The target is a bacterial toxin of the RelE/ParE family, from a type II toxin-antitoxin system.

Target sequence: MPIEIVAKGPVRTIAFAECRSGKPAKDFLEGLDPAQERKLRALFKITANHGESGNEQKFKKERGKIWAFKRDQMRVACFRQGNTFFLTHGFLKKEDRWPTAELDRADRIMQEHLASQH

The starting design is a 67-residue minibinder: QPSGAPEATRRRLLARFQRGVKEGDLREMRRTIDDMKAAGMLEEDILDAEAVLELLKEIQEEQQQQQ

Predicted complex (target, then binder):
């Protein structure tokens, strides 16, 4: 299966993870208004060209292998494989901490993506 | 069309912008965006560059709060 690239640079690649229901992170981005989507894509572009931020207000490990890109109330979960971050899904943060369901969802999407690689 | 400016000009300005990003030089990034506008680059290119500039401003402000 071809991997769909979100941003590609000399340091990292950002791509969509694929699960049985498709590409939930892509669906999330397409559901945002243009200004919000552009804000997130700027963060992905910076990461691709210069590496992930050390600023936990922009990029942080949340649980296990799951990291998150963060901007405003937007959160996009991902996992790293090689030099690629695979985006699992996004959501709008409504509370100070992640709902356990979002972490579980990211982990399920990661597992499905990895299984499809065989 | 990919751009309203000659392709060589577009590539040069985008490369200049990326150098500003790498160096964290917000003033150079703003000057480059102004040059992109003057060169007639597509609105999408301009908006993308402005979004990156705003992101770097935000990151630098957040880092100052850590000091």
């Amino acid at each position: 299966m071809p991997i769909e690239i979100v941003a590609k640079g000399p340091v990292r690649t950002i791509a969509f993870a694929e699960c049985r229901s498709g590409k939930p992170a892509k669906d999330f981005l397409e559901g945002l208004d243009p200004a919000q989507e552009r804000k997130l894509r700027a963060l992905f572009k910076i990461t691709a060209n210069h590496g992930e931020s050390g600023n936990e207000q922009k990029f942080k490990k949340e649980r296990g292998k799951i990291w998150a890109f963060k901007r405003d109330q937007m959160r996009v979960a991902c996992f790293r494989q090689g030099n690629t971050f695979f985006l699992t899904h996004g959501f709008l943060k409504k509370e100070d901490r992640w709902p356990t369901a979002e972490l579980d969802r990211a982990d399920r999407i990661m597992q499905e993506h990895l299984a499809s690689q065989h | 069309q990919p751009s309203g400016a000659p392709e060589a000009t577009r590539r040069r300005l985008l490369a200049r912008f990326q150098r500003g990003v790498k160096e964290g030089d917000l003033r150079e990034m703003r000057r480059t965006i102004d040059d992109m506008k003057a060169a007639g680059m597509l609105e999408e290119d301009i908006l993308d560059a402005e979004a990156v500039l705003e992101l770097l401003k935000e990151i630098q402000e957040e880092q100052q709060q850590q000091q």

The target site comprises helical residues Arg38, Ala42, Leu43, Lys45, Ile46, Asn49 and His50, loop residues Gly51 to Ser53, Asn55 and Lys58, and Arg71 on a strand. The binder meets it mainly through helix 3, aided by helix 1. All structures and binding outcomes here are computed, not measured. Each mutant is built from and compared with the reference, the best design so far.

The first mutant changes Leu47 to Lys, Glu58 to Gln and Glu62 to Met in helix 3. Leu47 rests against target Arg38, both glutamates pair with target Lys58, and Glu58 also pairs with Arg71. The complex is predicted to form far less readily, and no reliable pose emerges. Removing acids and adding a base probably suits this positively charged site poorly.

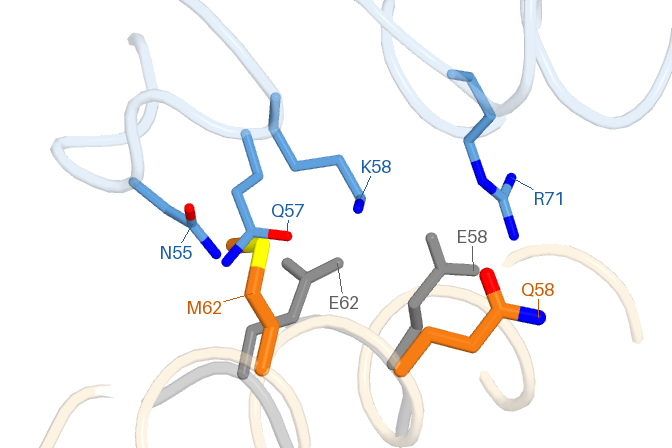
Glu58 to Gln and Glu62 to Met, overlaid on the reference pose near target Asn55, Lys58 and Arg71, with old side chains gray, new ones orange and target residues blue. These views use one predicted model apiece and draw its polar contacts as dashes; the text follows the consensus of the predictions, so the two can differ.

The next mutant combines Asp48 to Asn, Val52 to Leu and Leu55 to His. Asp48 forms salt bridges with target Arg38 and Lys45, while Val52 and Leu55 cover target Ala42 and Ile46. Together these are a large predicted setback for binding. The binder sits differently: Asn48 has no stable partner, Leu52 meets target Ile46 and His50, and His55 hydrogen-bonds to target Lys58 and the Gly51 backbone. Lost charge pairing and altered shape may both contribute.

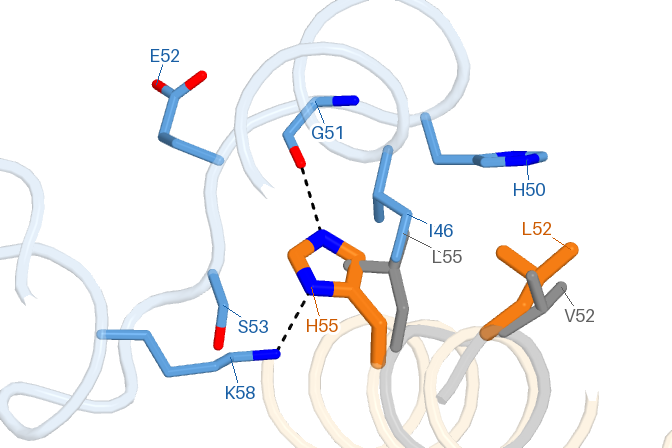
Leu55 to His and Val52 to Leu, with the old binder overlaid on the new pose, near target Ile46, His50, Gly51 and Lys58.

Glu44 to Trp, Leu55 to Glu and Glu58 to Gln follow together. Glu44 grazes target Arg38, while Leu55 and Glu58 both reach target Lys58 and Arg71. The combination makes for a much worse binder in the prediction. No dependable pose is found, and the effects of the individual changes cannot be separated.

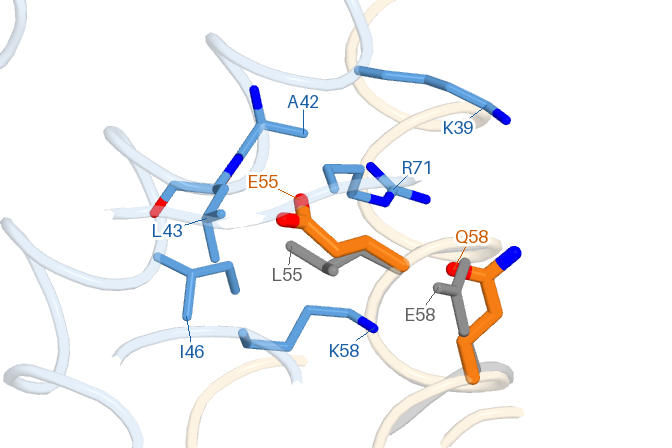
Leu55 to Glu and Glu58 to Gln, overlaid on the reference pose near target Ala42, Ile46, Lys58 and Arg71.

Glu54 to Asp shortens a helix 3 acid that only brushes target Arg71. With this change, the binder is expected to bind about equally well. Aspartate keeps both the charge and the marginal contact.

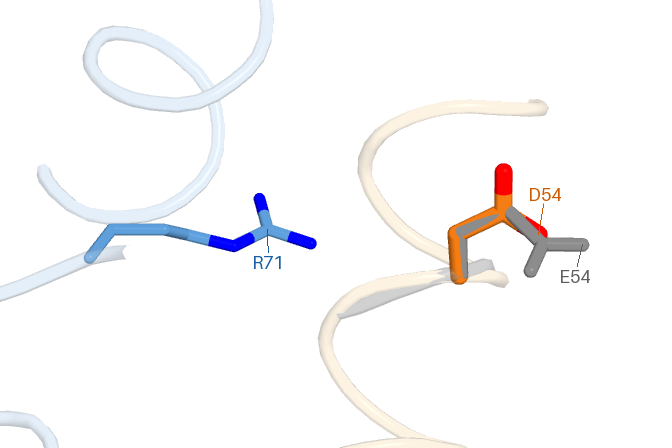
Glu54 to Asp beside target Arg71.

Leu55 to Glu is next made alone, replacing a side chain that lies against target Ala42, Leu43, Ile46, Lys58 and Arg71. This mutant is predicted to stick better than the reference, and it becomes the new reference. Glu55 retains the nonpolar contacts and adds salt bridges to Lys58 and Arg71. Glutamate likely fits because its methylene groups cover the hydrophobic patch while its carboxylate reaches the bordering bases. Binder Gln18 also gains hydrogen bonds to target Lys45 and Asn49. The earlier loss with Glu55 therefore appears to depend on the accompanying changes.

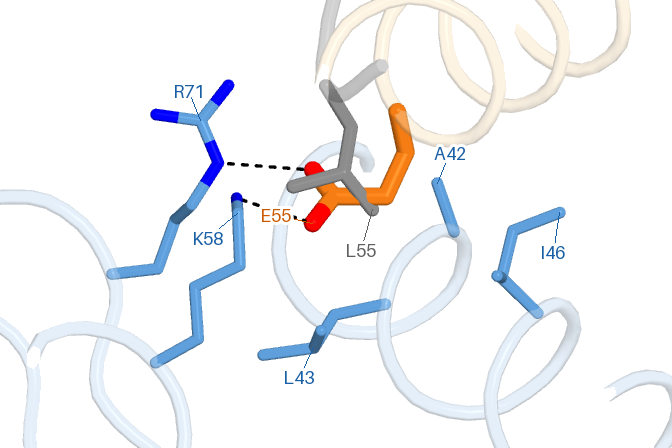
Leu55 to Glu among target Ala42, Leu43, Ile46, Lys58 and Arg71.

Pro6 to Ser alters a binder loop residue with no lasting target contact. Predicted binding is essentially unaffected. Serine likewise stays clear of the interface.

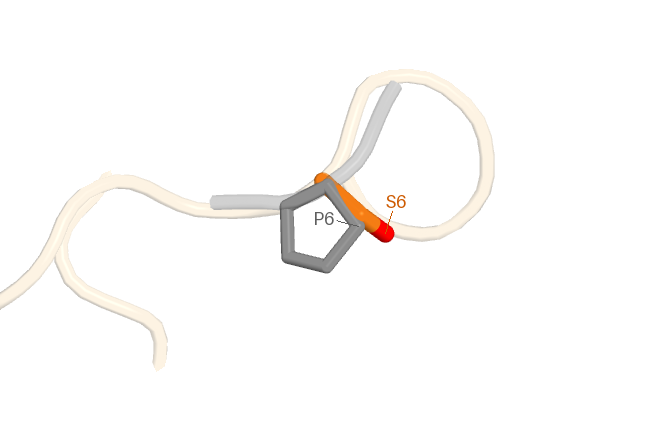
Pro6 to Ser, with no target residue near enough to show.

Glu44 to Asp shortens the helix 3 acid at the fringe of target Arg38. The modelled complex forms about as readily. Asp44 gains a salt bridge to Arg38, perhaps of little value because binder Asp48 already pairs with it. Glu44 is retained.

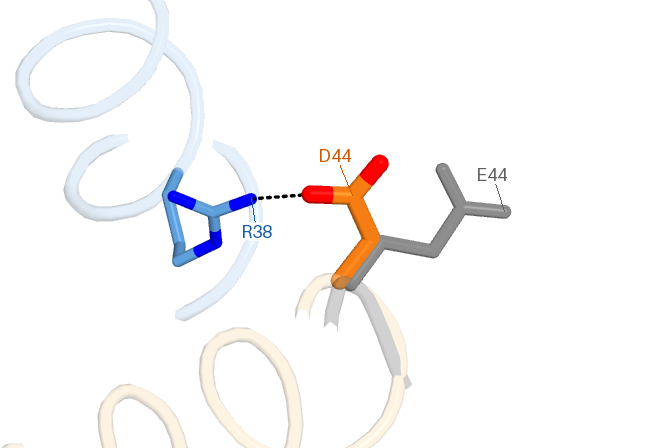
Glu44 to Asp beside target Arg38.

Lys22 to Gln removes a positive charge from helix 1, where the lysine now only skims target Asn49 and His50. The change is predicted to be neutral for binding. Gln22 makes similarly faint contacts with these and target Pro10, suggesting the charge matters little.

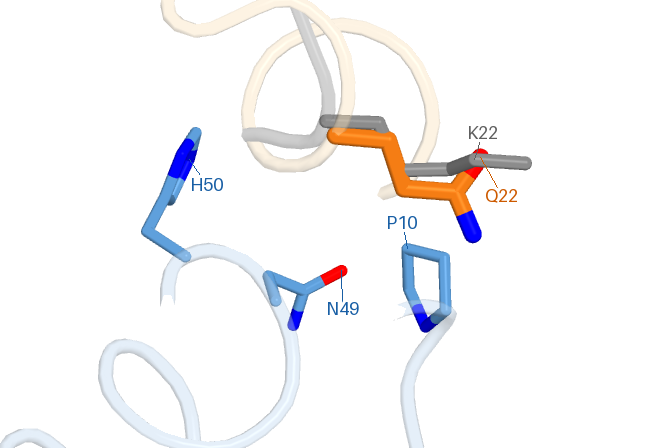
Lys22 to Gln near target Pro10, Asn49 and His50.

Lys22 to Met puts a nonpolar chain at the same loose contact. It makes for an essentially unchanged binder in the model. Met22 remains at the margin of target Asn49 and His50, probably burying little surface.

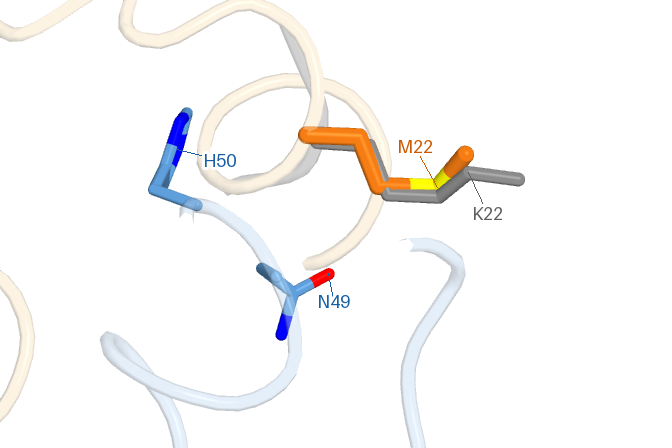
Lys22 to Met near target Asn49 and His50.

Ala51 to Glu extends a small helix 3 residue that abuts target Arg38. The binder is expected to bind about as well. Glu51 adds packing with target Lys39 and Ala42 and a salt bridge to Arg71, so the contacts do not explain the flat result. Ala51 stays.

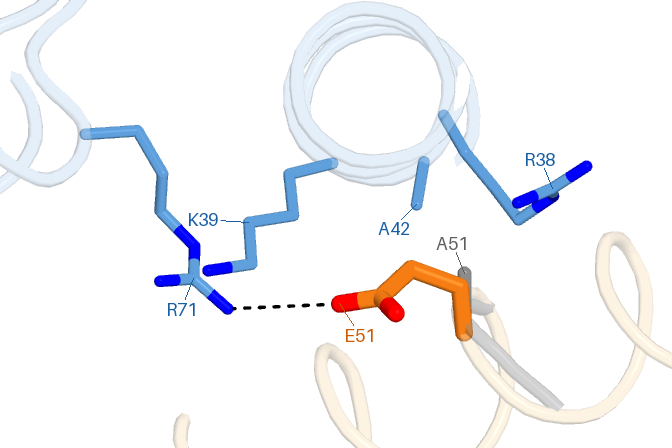
Ala51 to Glu among target Arg38, Lys39, Ala42 and Arg71.

Another mutant combines Leu47 to Phe, Asp48 to Glu and Glu58 to Gln. The first two residues engage target Arg38, and Glu58 pairs with target Lys58 and Arg71. It is predicted to stick far worse than the reference and has no reliable pose. Every mutant carrying Gln58 so far fares this way, suggesting that the acid matters, although that change is never isolated.

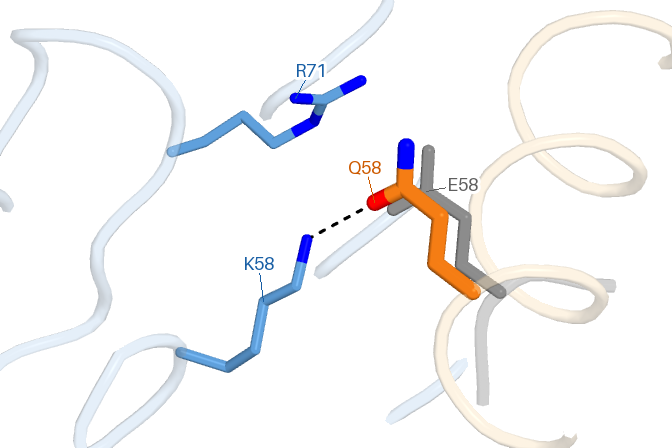
Glu58 to Gln near target Lys58 and Arg71.

Leu47 to Val, Val52 to Ala and Glu55 to Lys come next. Leu47 contacts target Arg38, Val52 covers target Ala42, Lys45 and Ile46, and Glu55 bridges target Lys58 and Arg71. The predicted result is much poorer binding, again without a credible pose. Lys55 would plausibly repel the target's bases, and the smaller side chains may also loosen packing.

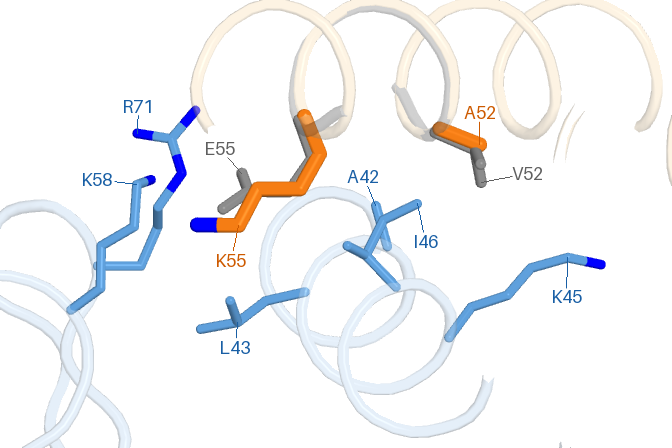
Glu55 to Lys and Val52 to Ala, overlaid on the reference pose near target Ala42, Ile46, Lys58 and Arg71.

Lys22 to Arg keeps the charge at the edge of target Asn49 and His50. The complex is predicted to form about as readily. Arg22 leans on target Pro10 instead, consistent with a peripheral, tolerant position.

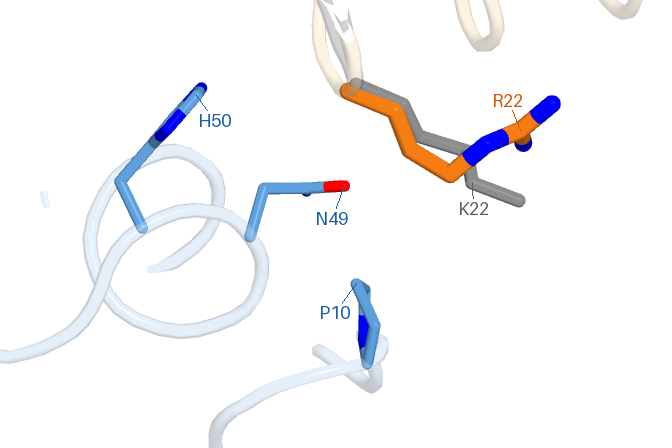
Lys22 to Arg near target Pro10, Asn49 and His50.

Gln18 to Asp, Lys22 to Ala and Leu53 to Phe are then combined. Gln18 hydrogen-bonds to target Lys45 and Asn49, Lys22 is marginal, and Leu53 in helix 3 has no persistent target contact. The set is a predicted improvement for binding, and all three changes enter the reference. Asp18 forms a salt bridge with Lys45, while Ala22 remains marginal and Phe53 stays off the target. The new charge pair is a plausible cause, but no mutant tests it alone.

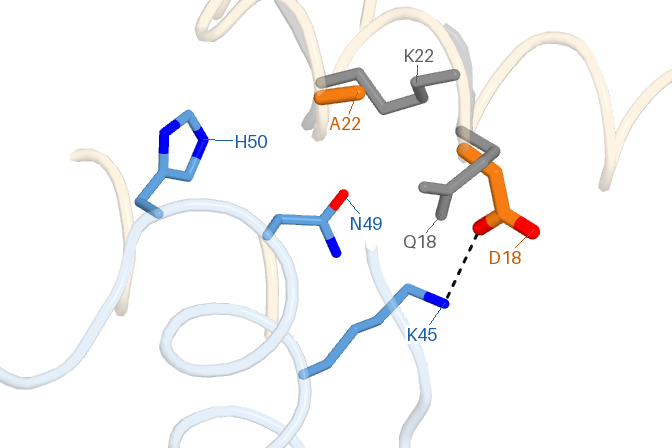
Gln18 to Asp and Lys22 to Ala near target Lys45, Asn49 and His50.

Gln66 to Met alters the binder's C-terminal tail, which has no steady hold on the target. The modelled binder is effectively unchanged. Met66 finds no stable partner either.

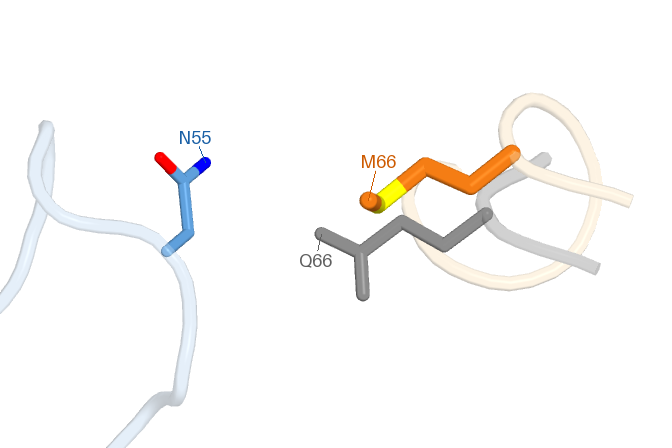
Gln66 to Met near target Asn55.

Ile59 to Phe enlarges a helix 3 residue lying against target Ile46 and Lys58. The binder is predicted to bind better, and this mutant becomes the reference. Phe59 contacts Ile46 and His50, where its broad ring probably covers the surface more fully. Binder Glu62 gains a hydrogen bond to target Ser53, while binder Val52 and Glu58 lose packing against target Ile46 and Lys58, respectively.

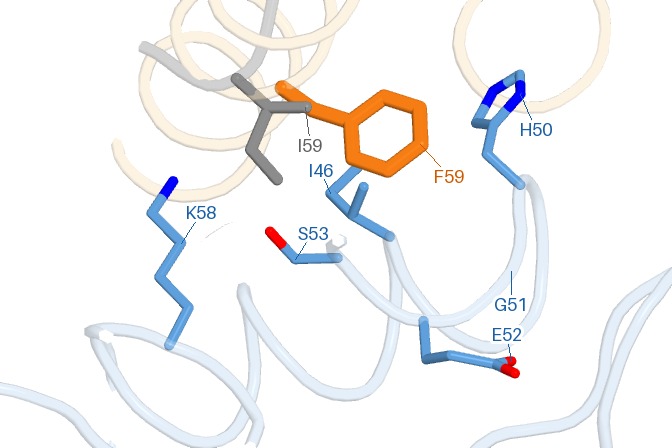
Ile59 to Phe among target Ile46, His50, Ser53 and Lys58.

This is the best design overall, carrying Asp18, Ala22, Phe53, Glu55 and Phe59. It is predicted to bind far better than the start, with a confidently modelled interface.

Final sequence: QPSGAPEATRRRLLARFDRGVAEGDLREMRRTIDDMKAAGMLEEDILDAEAVFEELKEFQEEQQQQQ

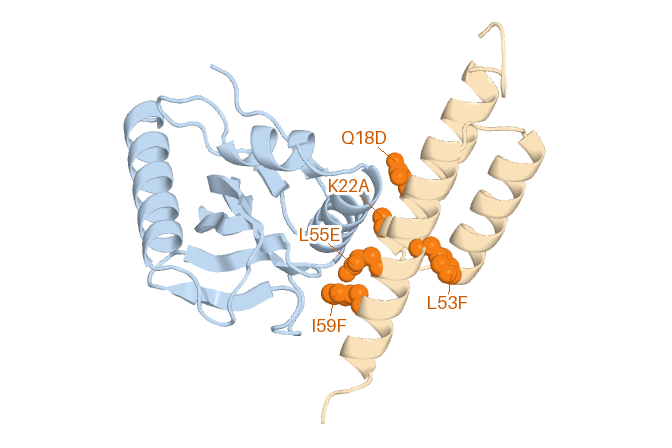
The final complex, with the target pale blue, the binder pale orange and side chains that differ from the start as orange spheres.

For this target, the predictions favor a helix that covers a hydrophobic patch and offers acids to the surrounding bases. Binder Glu55, Glu58 and Glu62 pair with target Lys58, the first two also with Arg71, while Asp48 serves target Arg38 and Asp18 serves target Lys45. Nonpolar binder residues complete the interface: Leu47 and Ala51 against Arg38, Val52 against Ala42, Val21 against Asn49, and Leu56 and Phe59 against Ile46 and His50. The clearest preferences are glutamate at position 55 and phenylalanine at 59, while positions 6, 22, 54 and 66 tolerate the changes tried. The predictions argue against neutralizing the interface acids, placing lysine opposite the target's bases or reshaping positions 47 and 52, although that evidence comes entirely from combined changes.